Designing a nanobody against a HigA family antidote protein

The target is an addiction module antidote protein of the HigA family, from Enterobacterales.

Target sequence: MNKMMANPPSVGEILVEEFLKPCNITQQQLADAMGISRKVVSQIVNGSRRLTVAEGALIAALFDMSCDFFLNIQHMSDRWEAHLLTEKHRWTPLVPSEFPYDDEVAAPAK

Starting nanobody, numbered sequentially rather than by an antibody scheme: QVQLVESGGGLVQAGGSLRLSCAASGSISRIRMRGWYRQAPGKQRELVAAIFRSDLTLYADSVKGRFTLSRDNAKNTVYLQMNSLKPEDTAVYYCNVDTKDNYWGQGTQVTVSS

Here is the predicted structure of the unmutated complex.
Amino acid sequence: MNKMMANPPSVGEILVEEFLKPCNITQQQLADAMGISRKVVSQIVNGSRRLTVAEGALIAALFDMSCDFFLNIQHMSDRWEAHLLTEKHRWTPLVPSEFPYDDEVAAPAK
Amino acid sequence: QVQLVESGGGLVQAGGSLRLSCAASGSISRIRMRGWYRQAPGKQRELVAAIFRSDLTLYADSVKGRFTLSRDNAKNTVYLQMNSLKPEDTAVYYCNVDTKDNYWGQGTQVTVSS
Repeated sequence: MNKMMANPPSVGEILVEEFLKPCNITQQQLADAMGISRKVVSQIVNGSRRLTVAEGALIAALFDMSCDFFLNIQHMSDRWEAHLLTEKHRWTPLVPSEFPYDDEVAAPAK
Repeated sequence: QVQLVESGGGLVQAGGSLRLSCAASGSISRIRMRGWYRQAPGKQRELVAAIFRSDLTLYADSVKGRFTLSRDNAKNTVYLQMNSLKPEDTAVYYCNVDTKDNYWGQGTQVTVSS
């Protein structure tokens, strides 16, 4: 088992491997408990659908976790991807990084 | 219902190592995840590392490859081995059990001097 991962596990991976499987809960049972279709649960699991705030809080409540637990997992994956994109693209800032603290008429109006 | 006691913090030079411990007691049978968060002055608390009952671990991208989370089930203790420490790792480190009630330890200071 790899205890030091380069890429964080996805929301779907954590949900299935650490919650559904150990508790013997099917995706259909989760969908029923959430009041949504199994298709939506499948999309969350495979990563084609992002959690909404409400969905993340509901799943957390169903498993007696803090309300932001699954949203935090999603955020970790997002931060990883943002880092990779920034390294790849080398985007140019829109706004100058320097801003004179005494200059009311900050020059870069161009 | 759950009590958490951290230890192992302190002052260390950059490049050094520390090992944090978190002992849990109380109603621990339903714990699915144990973790460490940290909070630097003026910053929000952030997840550092978490471990599930299956031994699957999560790490913040800023600590991957340097920090290792492990546990000793006989002692109900999780450990955070922190290697190659940087001044940016300076923070209060909090042990956590993530439940609806969300239990926290008292915090242990880690200070990394340059």

Every structure and outcome here is a prediction, and none rests on a binding measurement.

What happens when the binder takes R32V, L56I and T99Q together? R32 rests against the target's F19, L56 against its I14 and E18, and T99 only grazes its D64, M65 and S66. The modelled interface improves, and this variant becomes the current lead. In a shifted pose, V32 meets the target's E18, F19 and M65, I56 spans its P9, E13, I14 and E17, and Q99 lies on its M65. The binder's framework gains contacts with the target's K3 and M5, while binder M33 and F52 let go of target F69. The branched side chains may fit these partly nonpolar patches better, but this variant cannot divide the credit.

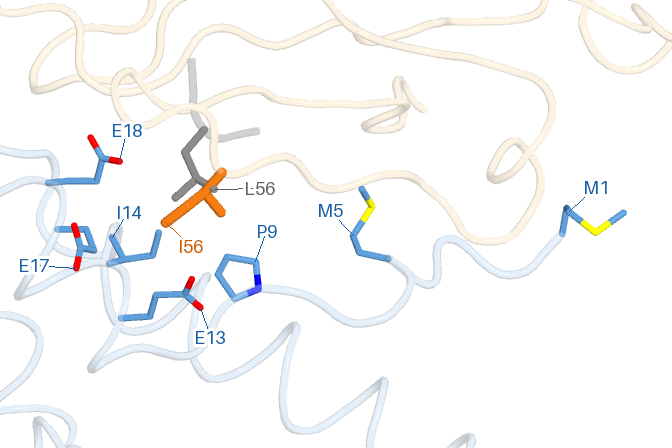
L56I near target P9, E13, I14 and E17, with the old side chain gray, the new one orange and target residues blue. Each close-up shows one of several predicted models, with close polar atoms joined by dashes; some don't hold up in repeat predictions, and the text doesn't count them.

How does the lead respond to R30W, F52L and L58Y? R30 forms a salt bridge with the target's D64, F52 sits on its I14 and E18, and L58 covers its M5 and P9. Computed binding goes down sharply, and the variant is dropped. No reliable bound arrangement emerges. Losing a charge pair while reshaping two nonpolar contacts may be too much, though no single mutation can be blamed.

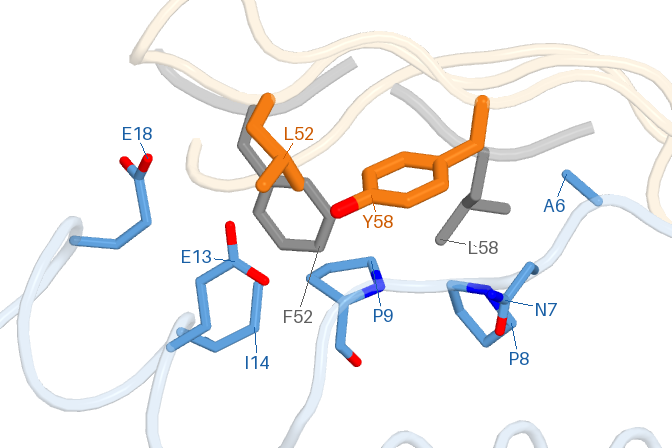
L58Y and F52L near target A6, P9, I14 and E18.

What does D98N do by itself? The binder's D98 lies against the target's F69. The modelled interaction is essentially unchanged, so the lead stays. N98 touches the same ring, although binder E46 loses target K3. Asparagine is nearly the shape of aspartate, which suggests that the charge matters little here.

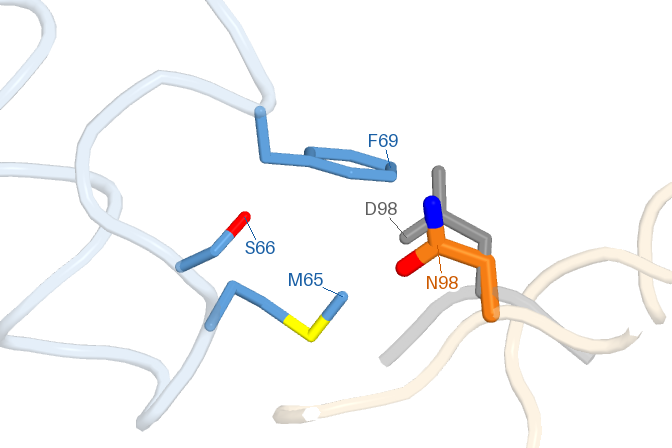
D98N beside target M65, S66 and F69.

And V32A, which shortens the side chain touching the target's E18, F19 and M65? The modelled interface deteriorates badly, and valine stays. The prediction no longer settles on a binding position. Alanine lacks two of valine's methyl groups and probably cannot reach far enough to fill the space beside these nonpolar residues.

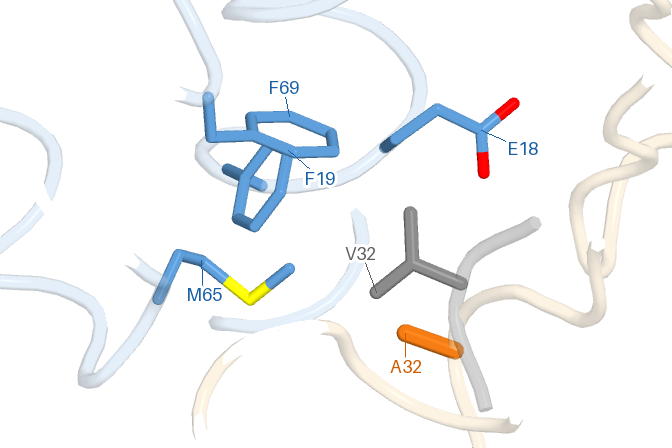
V32A among target E18, F19, M65 and F69.

Where do S54H, L58M and Q99H take the design? S54 hydrogen-bonds to the target's E18 through both backbone and side chain, L58 touches its M5 and P9, and Q99 its M65. The modelled interaction gets weaker, and the mutations are discarded. H54 keeps the bonds to E18 and reaches the target's E17 and P22, M58 moves to its P9, I73 and M76, and H99 is left with only faint contacts. As the pose shifts, binder E46, L47 and Y59 lose the target's K3, M5 and A6. The gains apparently fail to pay for the looser hold on this N-terminal stretch.

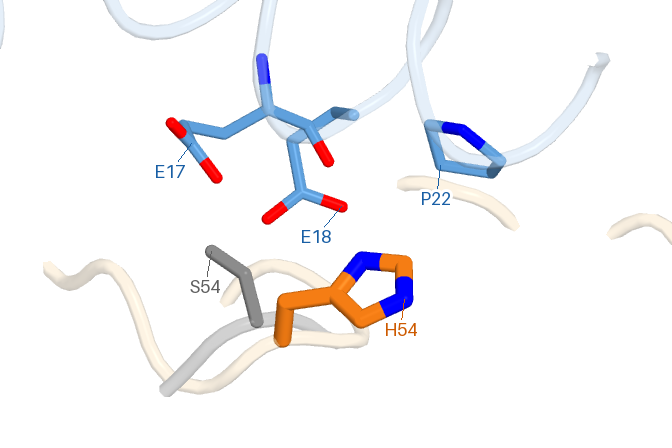
S54H near target E17, E18 and P22.

Does Y59W make a difference? The binder's Y59 forms a backbone-to-backbone hydrogen bond with the target's A6. Computed binding holds about level, and the lead keeps tyrosine. W59 makes the same bond, while binder L58 trades target M5 for P8 and binder A60 also loses M5. A main-chain bond needs no particular ring, which may explain the tolerance.

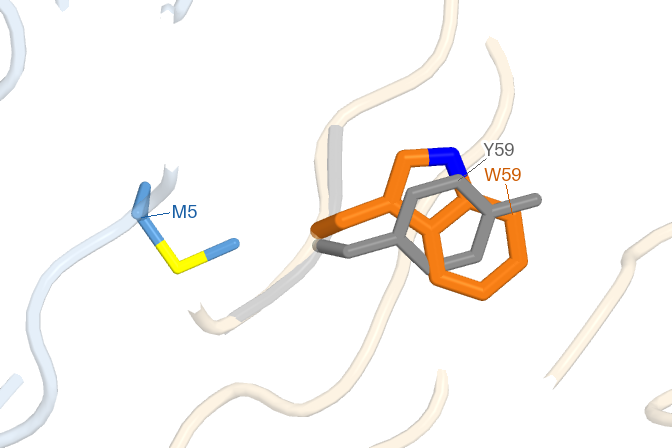
Y59W with target M5.

What about I31M, R34M and D98N in combination? Neither I31 nor R34 touches the target consistently, and D98 rests on its F69. Computed binding goes up, and all three mutations enter the current lead. Neither methionine makes a lasting contact, and N98 only brushes the target's M65 and F69. Binder R30 gains a hydrogen bond to the backbone of target F63, while binder V32 leaves target E18. Since D98N alone was neutral, the methionines may help by adjusting CDR1, but the contacts do not establish this.

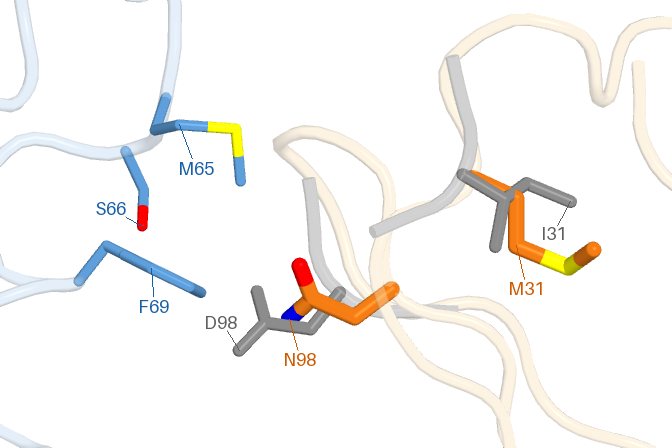
D98N and I31M, with target M65, S66 and F69.

How do V32A, F52L and R53S fare? V32 now touches the target's M65 and F69, F52 its I14 and E18, and R53 hydrogen-bonds with its E18. The modelled interaction gets much weaker, leaving the lead as it is. No dependable complex is predicted. V32A was already damaging alone and could account for the loss, so little can be concluded about the other two.

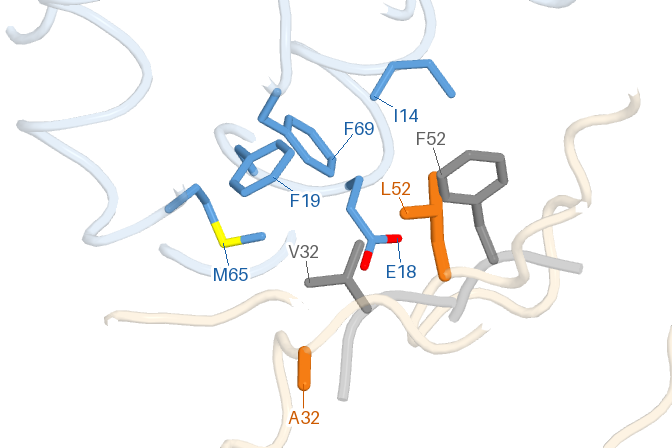
F52L and V32A near target I14, E18, F19, M65 and F69.

Is anything altered by N102D, at a CDR3 position with no lasting target contact? The modelled interface is about as good as before, and the mutation is not kept. D102 also stays clear of the target, so its new charge presumably has no partner to attract or repel.

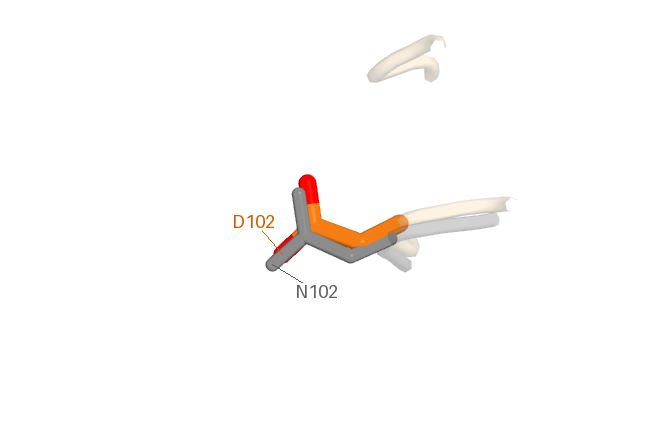
N102D, with no target residue close enough to draw.

What if N102D comes with R30S and I56R? R30 bonds to the target's F63 backbone and pairs with its D64, I56 spans its P9, E13, I14 and E17, and N102 is out of contact. Computed binding falls steeply, and the lead stands. S30 makes no stable contact, whereas R56 forms salt bridges with the target's E13 and E18 but gives up P9, I14 and E17. The pose moves, costing binder R53 and S54 their backbone bonds to target E18. New charge pairs evidently need not repay lost packing and hydrogen bonds, although either R30S or I56R could be responsible.

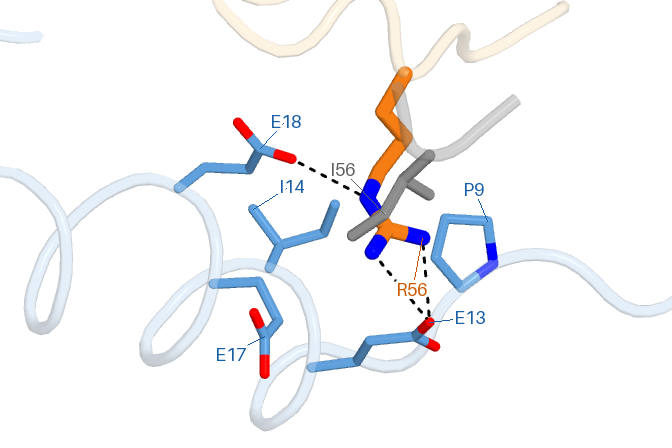
I56R among target P9, E13, I14, E17 and E18.

What follows from S54A, Y59G and K100L? S54 bonds to the target's E18, Y59 to its A6 backbone, and K100 pairs with its D64 while lying against its M65. The modelled interface deteriorates severely, so none is adopted. The binder finds no well-defined placement. Alanine removes a hydroxyl, leucine removes a charge, and glycine may loosen a bonded stretch of backbone, so any of them could contribute.

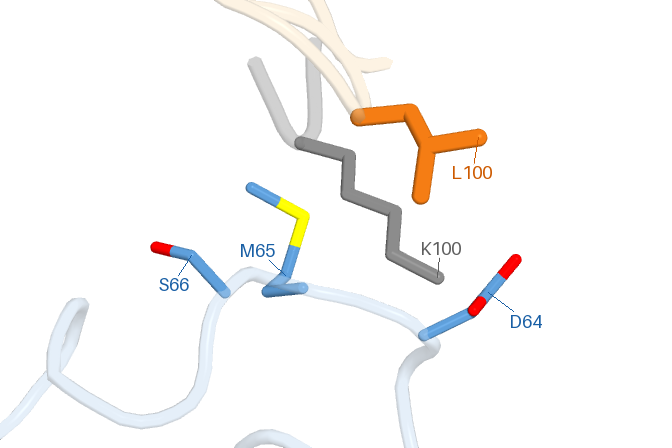
K100L near target D64, M65 and S66, with the variant overlaid on the lead's pose.

How does CDR2 behave with F52S, S54D and I56Y? F52 contacts the target's I14 and E18, S54 bonds to that same glutamate, and I56 covers its P9, E13, I14 and E17. Computed binding goes down a long way, and the variant is set aside. Its position on the target becomes uncertain. Plausibly, serine strips away nonpolar surface, aspartate brings negative charge up to a glutamate, and tyrosine crowds its site, but these effects are not separated.

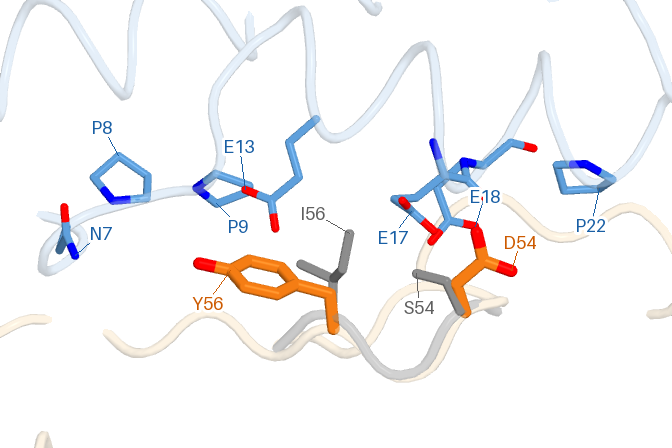
I56Y and S54D near target P9, E13, E17 and E18, with the variant overlaid on the lead's pose.

What does R30S do alone? The arginine holds the target's F63 backbone and D64 side chain. The modelled interaction becomes far weaker, and R30 is retained. No convincing bound pose remains. Serine is probably too short to replace those polar contacts, and this mutation could by itself explain the loss seen when it accompanied I56R.

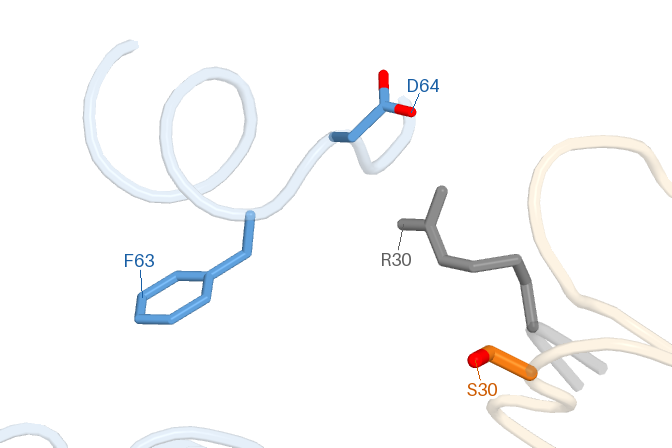
R30S beside target F63 and D64, with the variant overlaid on the lead's pose.

And R30Y, which puts an aromatic ring where arginine meets the target's F63 and D64? Computed binding drops heavily, so the lead is unchanged. Y30 finds no lasting partner, and in a shifted pose binder L47, I56 and Y59 lose the target's M5, E17 and A6, respectively. Size alone seems insufficient: the position probably needs arginine's flexible reach and its charged, hydrogen-donating tip.

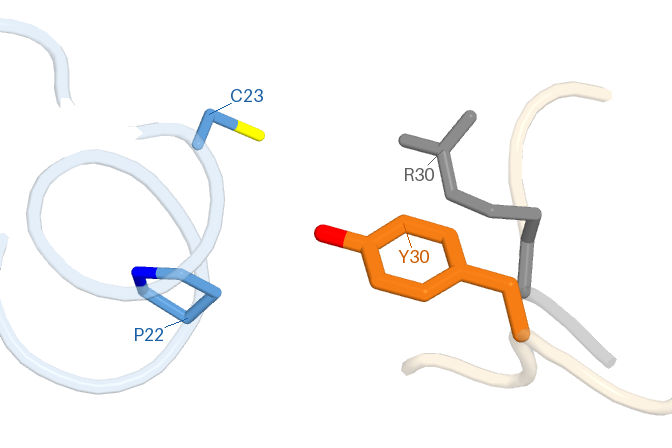
R30Y near target P22 and C23, with the lead overlaid on the variant's pose.

What comes of F52L, S54R and Y59I? F52 lies on the target's I14 and E18, S54 bonds to its E18, and Y59 to its A6 backbone. The modelled interface gets far poorer, and these mutations go no further. The prediction gives no trustworthy pose. Arginine could suit a glutamate in charge yet be too bulky in serine's place. Every variant carrying F52L has also fared badly, though always alongside other mutations, so the cause stays open.

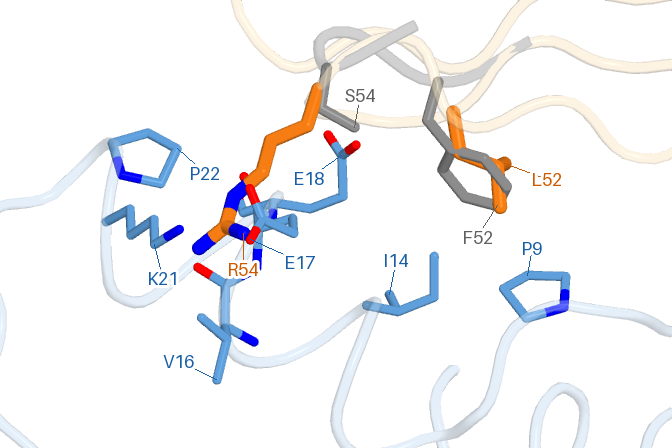
F52L and S54R near target I14, E17, E18 and P22, with the variant overlaid on the lead's pose.

Does D55G matter, given that D55 has no regular contact with the target? The modelled interaction gets stronger, and this variant becomes the current lead. G55 makes no contact either, and binder R30 actually loses its salt bridge to target D64, so the contacts do not explain the gain. Glycine may ease the CDR2 turn, or removing a negative charge may help near the target's glutamates.

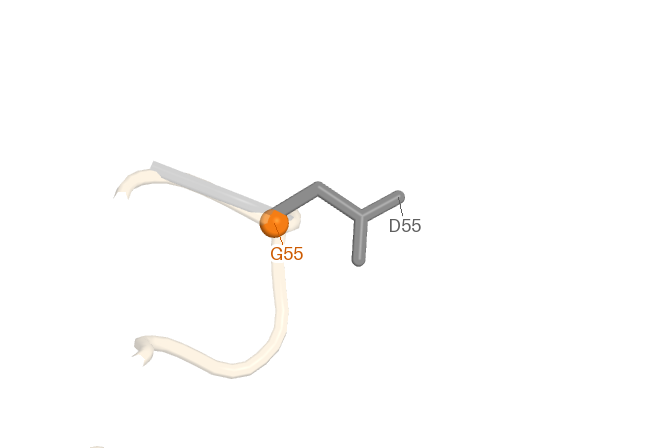
D55G, with no target residue near enough to show.

What is the effect of I56L, which restores the starting residue? I56 touches the target's P9, E13, I14 and E17. Computed binding goes down markedly, and isoleucine stays. L56 keeps E13 and E17 but loses P9 and I14. The two side chains have the same atoms, so the position of the branch likely decides whether the nonpolar pair is reached. This suggests that L56I contributed to the first variant's gain.

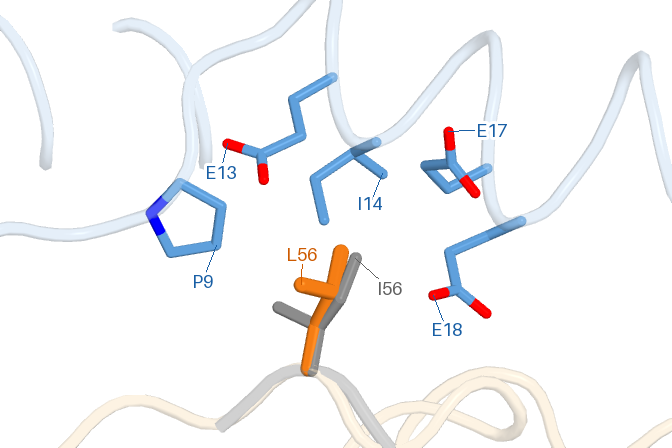
I56L among target P9, E13, I14, E17 and E18.

What happens with R53Y, where the binder's R53 hydrogen-bonds to the target's E18 through its backbone? The modelled interface improves, and the mutation is kept. Y53 preserves that bond. Binder R30 moves from the target's F63 to bond with the E18 backbone and lie against P22, and binder M33 regains target F69. The benefit appears indirect, perhaps because removing a nearby positive charge lets R30 settle differently.

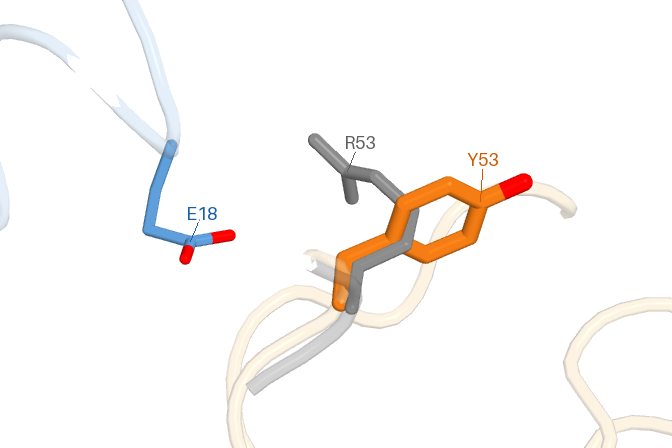
R53Y beside target E18.

This last variant is the best overall, carrying I31M, R32V, R34M, R53Y, D55G, L56I, D98N and T99Q. Its predicted binding is far stronger than the starting design's, and its interface is modelled with confidence.

Final sequence: QVQLVESGGGLVQAGGSLRLSCAASGSISRMVMMGWYRQAPGKQRELVAAIFYSGITLYADSVKGRFTLSRDNAKNTVYLQMNSLKPEDTAVYYCNVNQKDNYWGQGTQVTVSS

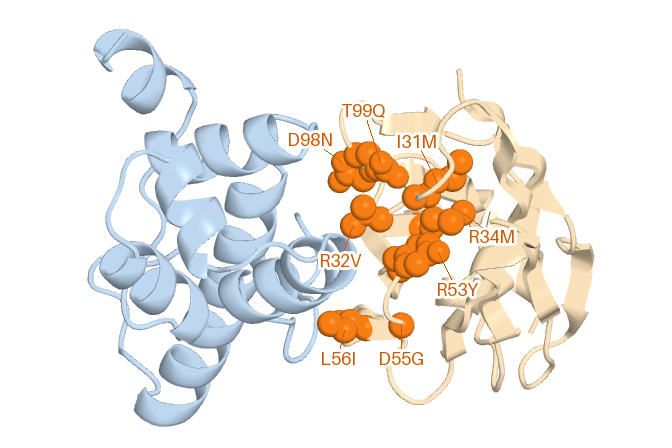
The final complex, with the target pale blue, the binder pale orange and side chains that differ from the start shown as orange spheres.

What, then, does this target want from a binder? The predictions favor a close fit around its helical residues from E13 to P22. Binder I56 covers target P9 and I14, F52 lies on I14 and E18, and the small polar S54 joins the backbone of position 53 in bonding to E18. The case for isoleucine is direct, whereas F52 and S54 were changed only in combinations.

In CDR1, the predictions favor valine at binder position 32, against target F19 and M65, with binder M33 on target F69. They also favor arginine at 30, whose partners vary, suggesting that reach and hydrogen bonding matter more than one particular salt bridge. On one flank, binder Q99 and K100 hold the target's D64 to S66. On the other, binder E46, L47 and L58 to D61 hold its N-terminal stretch, partly through backbone bonds. Glycine at binder position 55 and tyrosine at 53 seem to help indirectly.

The changes the predictions disfavor most clearly are alanine at binder position 32, leucine at 56, and serine or tyrosine at 30. They also caution against adding bulk or charge pairs to CDR2 at the expense of its existing packing and backbone bonds.